# Reading a nanobody interface on a Hyphomicrobiales toxin

The target, a toxin from Hyphomicrobiales: MDIRWSDEKNDLLKLKFGFGFERIIIALSDGKLLSDRHHVNEERYPHQRQLIIEIEAYAFVVPYVETEDGIFLKTFFPSRKATRDYLKGEAP

The starting nanobody: QVQLQESGGGLVQAGGSLRLSCAASGSSISGLWAGWYRQAPGKQREFVAISHRRIAVYAGSVKGRFTISRDNAKNTVYLQMNSLEPEDTAVYYCNVLKDSTHYWGQGTQVTVSA

Co-folded model of the target and the binder:
Amino acid sequence: MDIRWSDEKNDLLKLKFGFGFERIIIALSDGKLLSDRHHVNEERYPHQRQLIIEIEAYAFVVPYVETEDGIFLKTFFPSRKATRDYLKGEAP
Amino acid sequence: QVQLQESGGGLVQAGGSLRLSCAASGSSISGLWAGWYRQAPGKQREFVAISHRRIAVYAGSVKGRFTISRDNAKNTVYLQMNSLEPEDTAVYYCNVLKDSTHYWGQGTQVTVSA
């Protein structure tokens, strides 16, 4: 599998949000990738990047790292700022 | 910044195959998400496939029939389309995501006749 994650983290995310990383895969298959950007703190996290993914009209930030075979998803969280920047406050 | 030029579209009978190409310039696409969308007349643009390194993700309607690939040395993304159906008729657009910007090509027409 080219996109991987921690099963332990996935279980925690399912408890918190009602869905896990599998929902991110579904969103990618629905064409909901909005952005792929550097982590805001590049000095501290130089190897981490962030996917910005739309789920049900809300933007989620998905920190990840590159691996030899693909990517490893670290976590995800909803973002009011990303929703504003990519979905609501964008000029046409 | 990134310029994209699609080619390989045309008229084909149902059940046939086509291979689309998207040549990129202005930036290397190595390490970037690159893919394909399509738009049929009167419909919204819809996702077809996206690739990142060895990752390939497909829309459900094309999975198993279409294959995305890339040649980083040629700075080019491909879409192999097999078992084409009339419903695949659309203008196909190449897309590259660099930073927070989606770059688009001008599109190439694919027409699948019954």

The site spanned the target's helical L28 and S29, a strand around S35 and D36, and an acidic stretch from E66 to D69 beside I71. The nanobody met it with W33 from CDR1, framework residue F47, and several residues of CDR2 and CDR3. Numbering runs sequentially along each chain rather than following an antibody scheme.

Every structure and effect described here was computed, and none was confirmed by experiment. Each design was made from the running best and compared with it, and all substitutions were in the nanobody.

## The hydrophobic patch and its edges

The first design combined W33→K in CDR1 with D99→K in CDR3, and predicted affinity decreased sharply. The nanobody's W33 had rested against target L33, L51 and I71 and hydrogen-bonded to target D36, while its D99 had made a backbone hydrogen bond to target S35. No reliable binding arrangement emerged for the variant. Lysine is a poor replacement for a broad aromatic ring, but the loss could not be assigned to either substitution.

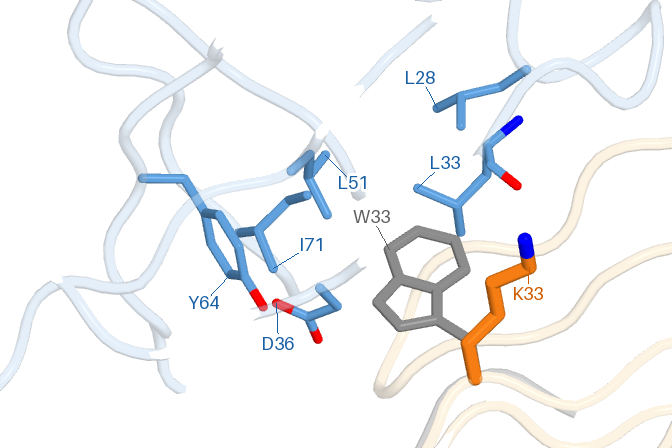
W33→K laid onto the earlier pose near target L33, D36, L51 and I71, with the old side chain gray, the new one orange and target residues blue. Here and below, any dashes link polar atoms that lie close in one sampled model; only those that persist from model to model count as bonds in the text.

H52→Y in CDR2 left predicted affinity about the same. Tyrosine preserved the histidine's hydrogen bond to target E66 and added packing against target E66 and I71, while the nanobody's W33 lost touch with I71. The larger ring may simply have traded one contact for another. The starting design remained the running best.

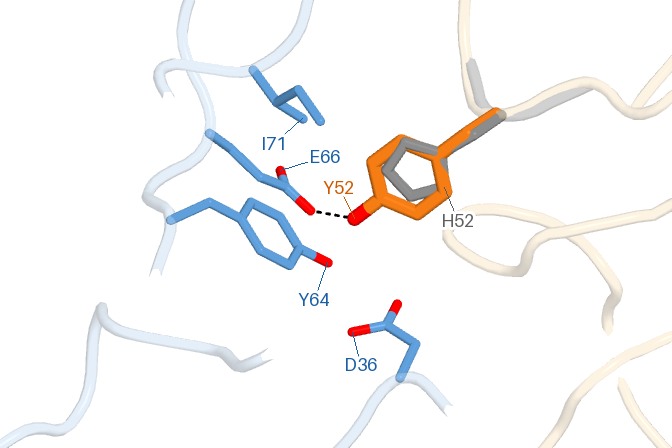
H52→Y with target D36, Y64, E66 and I71.

Pairing V57→P in CDR2 with L97→A in CDR3 was computed to be strongly unfavorable. The valine had covered target L28 and S29, and the leucine had lain against target L33 and S35. The variant could not be placed with confidence. Proline constrains the backbone and alanine gives up most of leucine's nonpolar surface, so either could have been responsible.

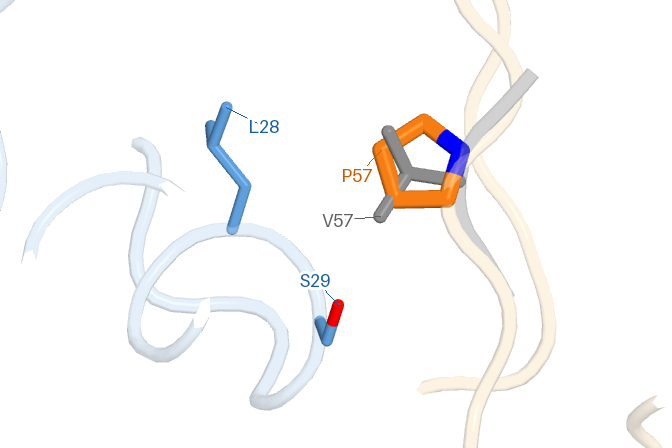
V57→P laid onto the earlier pose beside target L28 and S29.

## CDR2 and CDR3 on either side of the patch

A design carrying R54→Q, I55→T and S100→F underperformed badly in silico. Glutamine gained a hydrogen bond to the backbone of target E68, where arginine had only grazed the surface. Threonine, however, kept just the D2 and I3 side of the isoleucine's target contacts, losing G70 and I71. Phenylalanine leaned on target Y86 but could not make the serine's hydrogen bonds to target S35 and Y86. Both losses were plausible causes.

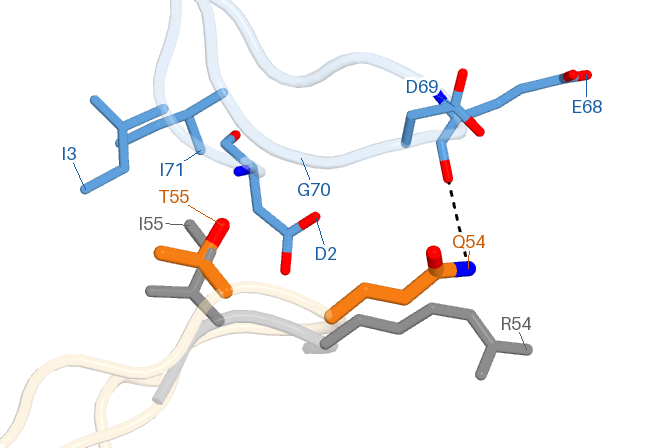
I55→T and R54→Q among target D2, I3 and E68 to I71.

With L97→H alone, predicted affinity fell steeply. Leucine had packed against target L33 and S35, whereas histidine only brushed target L34 to D36. The nanobody's H102 also lost its hydrogen bond to the backbone of target L33. A flat, polar ring apparently could not fill this space as the branched aliphatic side chain had.

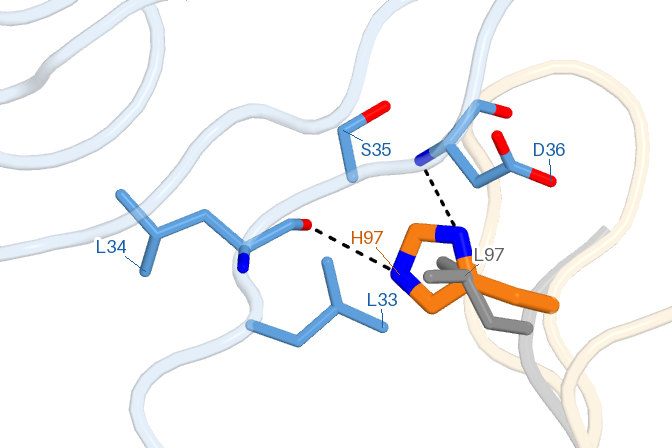
L97→H along target L33, L34, S35 and D36.

The calculation also strongly disfavored R54→F with L97→P. Phenylalanine settled against target D69, and proline retained contact with target L33 but not S35. Nearby, the nanobody's S100 lost its hydrogen bonds to target S35 and Y86, suggesting that proline had distorted CDR3. New contacts elsewhere, including one from the nanobody's W33 to target L28, evidently did not compensate.

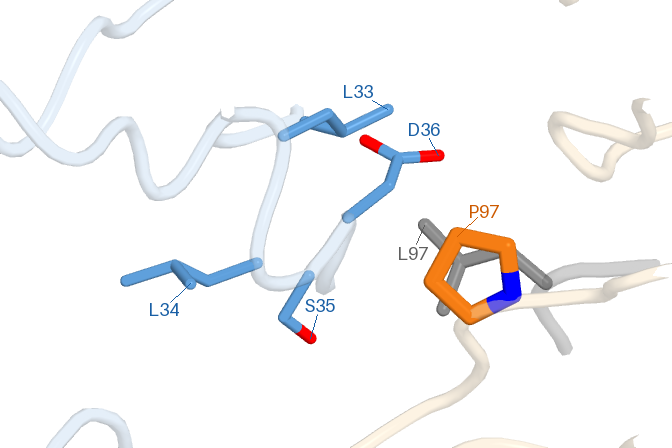
L97→P beside the target segment from L33 to D36.

Introducing W33→H, R54→H and I55→H together produced a large decrease in predicted affinity. No dependable pose was obtained, so the new contacts were unknown. Histidine is smaller than tryptophan and more polar than isoleucine, and the design may have weakened both nonpolar contacts with target I71 at once.

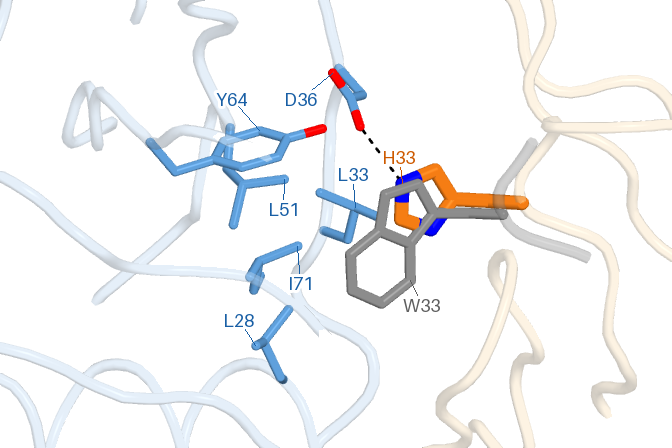
W33→H with target L28, L33, D36, L51, Y64 and I71.

V57→I with S100→D outperformed the starting design in silico. Isoleucine covered target L28 and S29 as valine had, with slightly more nonpolar bulk. Aspartate kept the serine's hydrogen bonds to target S35 and Y86 and also packed against Y86. Its carboxylate may have been a better acceptor for those hydroxyl groups, although neither substitution was tested alone. Both were carried forward in the new running best.

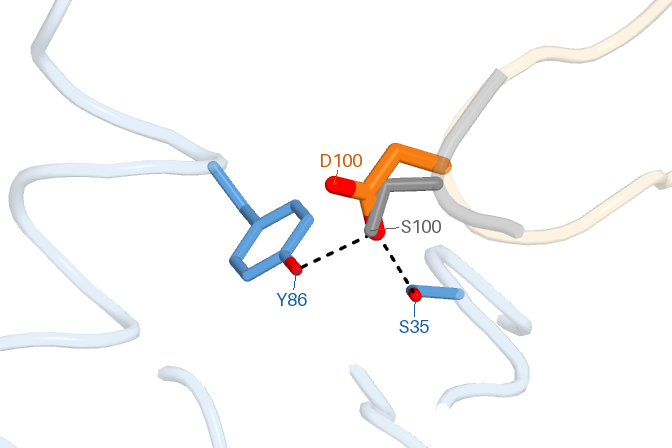
S100→D with target S35 and Y86.

## CDR2 and the acidic loop

R54→K was computed to be essentially neutral. In the running best, the arginine now formed a salt bridge with target D69, and lysine formed the same one. Either positive side chain appeared adequate here, and the substitution was not kept.

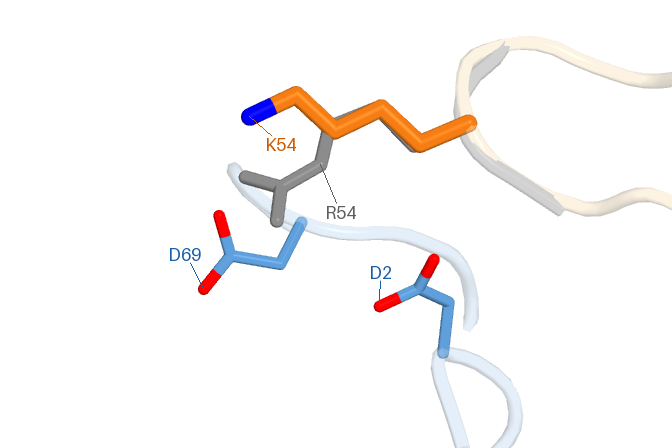
R54→K near target D2 and D69.

Predicted affinity decreased with I55→N. Isoleucine had spanned target D2, I3, G70 and I71, but asparagine reached only D2, packing against it and hydrogen-bonding to its backbone. The nanobody's H52 also lost its hydrogen bond to target E66. The new polar contact seemed a poor exchange for nonpolar packing across that gap.

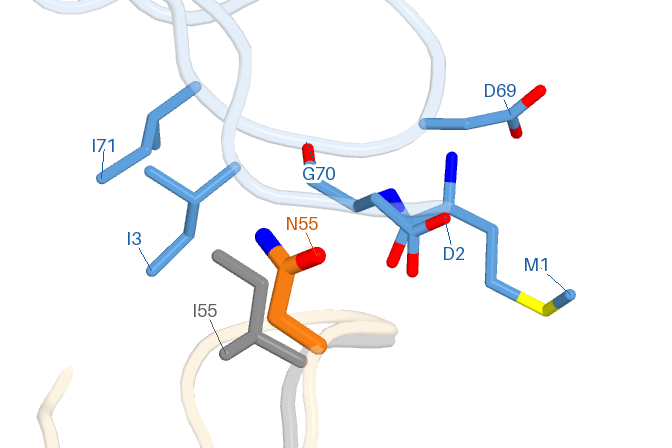
I55→N among target M1, D2, I3, D69, G70 and I71.

The double substitution R53→Y and R54→F was heavily disfavored by the calculation. The arginines had formed salt bridges with target E66 and D69, respectively. Tyrosine still packed against E66 and hydrogen-bonded to it, but phenylalanine made only glancing contact with target M1 and E68. Removing both positive charges opposite an acidic loop was the likely cost.

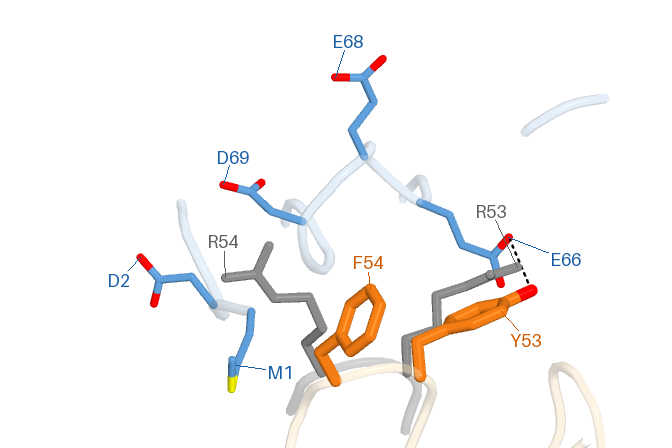
R53→Y and R54→F near target M1, D2, E66, E68 and D69.

For R53→K, predicted affinity increased. Lysine maintained the salt bridge to target E66, added a hydrogen bond to the backbone of target T67, and packed against target D69 and G70 instead of E66. The nanobody's neighboring R54 gained a backbone-to-backbone hydrogen bond with target D69. The slimmer charged tip probably let the two loops fit together more closely. This design became the running best.

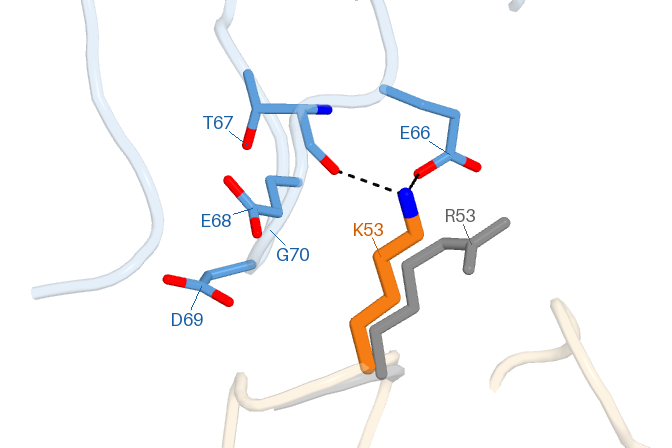
R53→K with the target stretch from E66 to G70.

Combining W33→L, I55→K and Y58→F was computed to be highly unfavorable. The tryptophan and isoleucine had both packed extensively, while the tyrosine had scarcely reached target S29. The prediction yielded no trustworthy complex. Leucine lacks tryptophan's breadth and its hydrogen-bond donor, and lysine put a charge where isoleucine had met target I3 and I71, but their separate effects were unresolved.

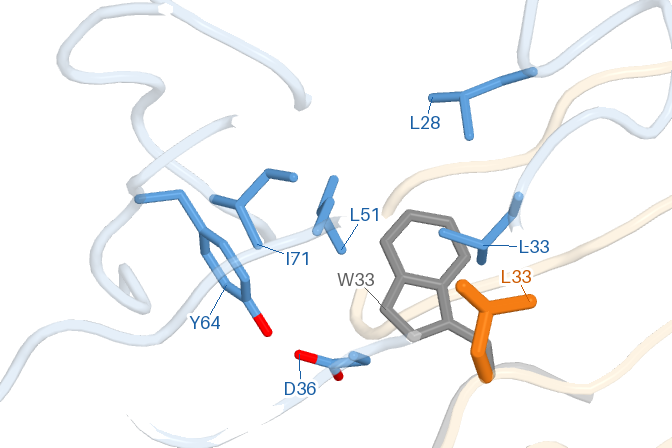
W33→L laid onto the earlier pose near target L28, L33, D36, L51 and I71.

## The CDR3 strand contacts and the CDR2 face

D99→E made no appreciable difference to predicted affinity. By this stage the aspartate made backbone hydrogen bonds to target S35 and D36 and a salt bridge with target R49. Glutamate reproduced all of them, as might be expected when the backbone does much of the work and the charge is conserved. The running best was unchanged.

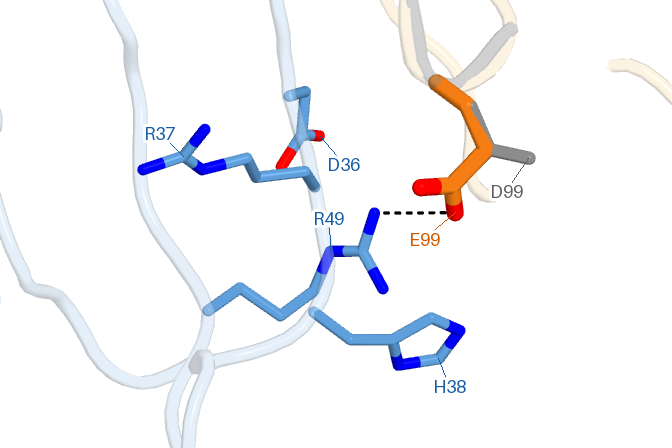
D99→E with target D36, R37, H38 and R49.

The design with K53→Y, R54→K and D99→Y underperformed in silico. Tyrosine at 53 replaced the salt bridge to target E66 with a hydrogen bond and gave up the contacts with target T67, D69 and G70. Lysine at 54 formed a salt bridge with target D69 but lacked the arginine's backbone bond. Tyrosine at 99 kept its backbone bonds while losing the salt bridge to target R49. The lost charges at 53 and 99 were reasonable suspects.

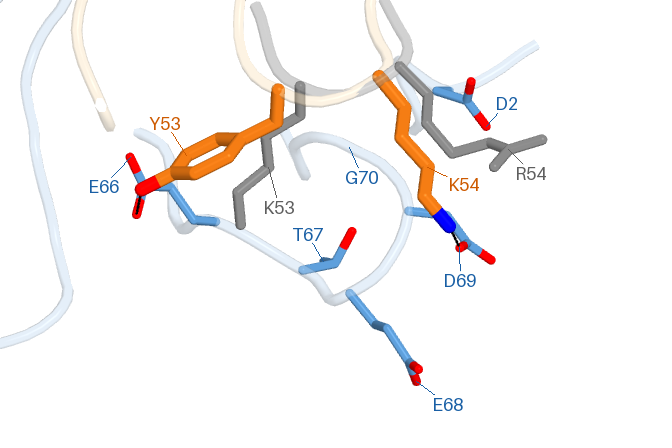
K53→Y and R54→K with target D2 and E66 to G70.

The calculation neither favored nor disfavored D100→E. Glutamate kept the hydrogen bond to target Y86, lost the one to target S35, and gained a backbone bond with target D36 and packing against target R37. Meanwhile, the nanobody's W33 lost its hydrogen bond to target D36. The gains and losses apparently balanced, and aspartate stayed.

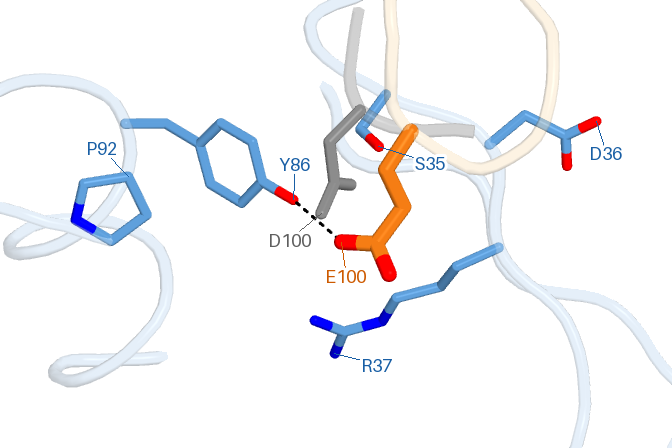
D100→E among target S35, D36, R37, Y86 and P92.

Predicted affinity dropped substantially when I55→E accompanied two reversions, I57→V and D100→S. Valine and serine retained most of the contacts at their positions. Glutamate hydrogen-bonded to the backbone of target I71 but no longer packed against that residue, and it brought a negative charge close to target D2. The nanobody's K53 and R54 also lost some of their hold on target D69. Charge repulsion may have contributed, along with undoing a previously favored pair of substitutions.

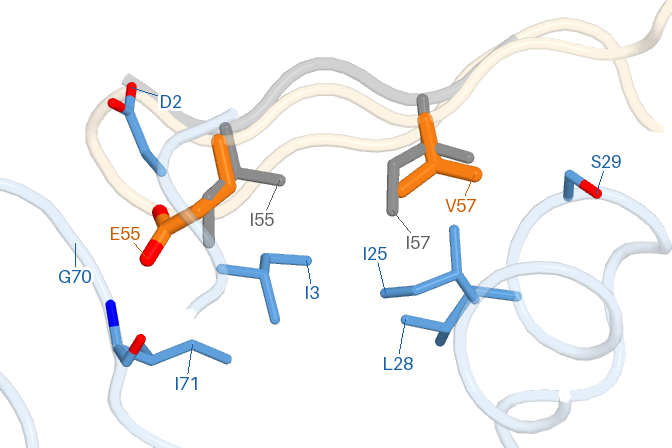
I55→E and I57→V with target D2, I3, L28, S29, G70 and I71.

R54→K, I57→L and D99→E together were favored by the calculation. Lysine kept the backbone bond and packing with target D69 and added a salt bridge to it. Leucine covered target L28 and S29, and glutamate preserved the aspartate's contacts. The nanobody's W33 gained packing against target L28, while its H102 lost a bond to the backbone of target L34. Since R54→K and D99→E had each been neutral alone, leucine or the combination might explain the gain, but leucine was never isolated. All three were carried forward.

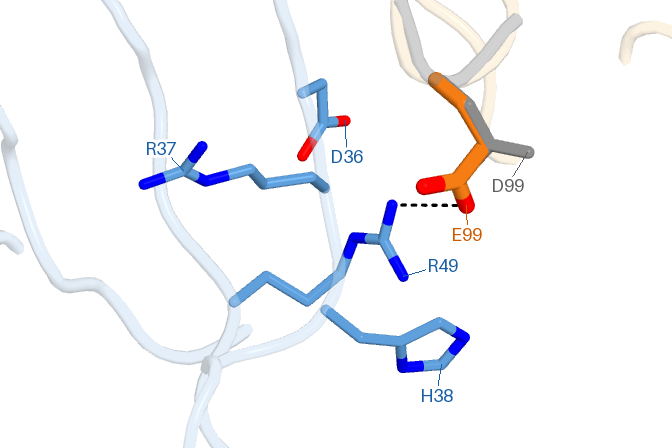
D99→E beside target D36, R37, H38 and R49.

## What the toxin's surface asks of a binder

That last design was the best overall, with a confidently modelled interface and much higher predicted affinity than the start. It carried R53→K, R54→K, V57→L, D99→E and S100→D.

Its sequence: QVQLQESGGGLVQAGGSLRLSCAASGSSISGLWAGWYRQAPGKQREFVAISHKKIALYAGSVKGRFTISRDNAKNTVYLQMNSLEPEDTAVYYCNVLKEDTHYWGQGTQVTVSA

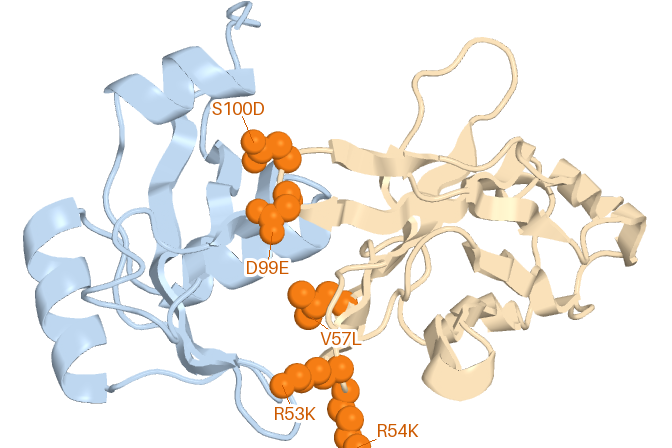
The whole final complex, with the target pale blue, the nanobody pale orange and side chains that differ from the start as orange spheres.

The predictions favored a nonpolar center built from the nanobody's W33, I55 and L97, with leucine or isoleucine at 57 over target L28. The evidence was most direct at 55 and 97, where single polar replacements lowered predicted affinity. Every design lacking W33 fared badly too, though always with other substitutions present. The nanobody's F47 and H102 contributed contacts but were never varied.

Around that center, the predictions favored complementary charges. Lysine suited position 53 opposite target E66, either lysine or arginine suited 54 opposite target D69, and either acidic residue suited 99 opposite target R49. Position 100 accepted aspartate or glutamate as a hydrogen-bond partner for target Y86, and 52 accepted histidine or tyrosine beside target E66.

The calculations argued against designs with smaller or polar residues in the nonpolar center, proline at 57 or 97, or aromatic rings in place of the charges at 53, 54 and 99. The favored designs kept the existing packing and refined it with modest changes in side-chain shape and charge.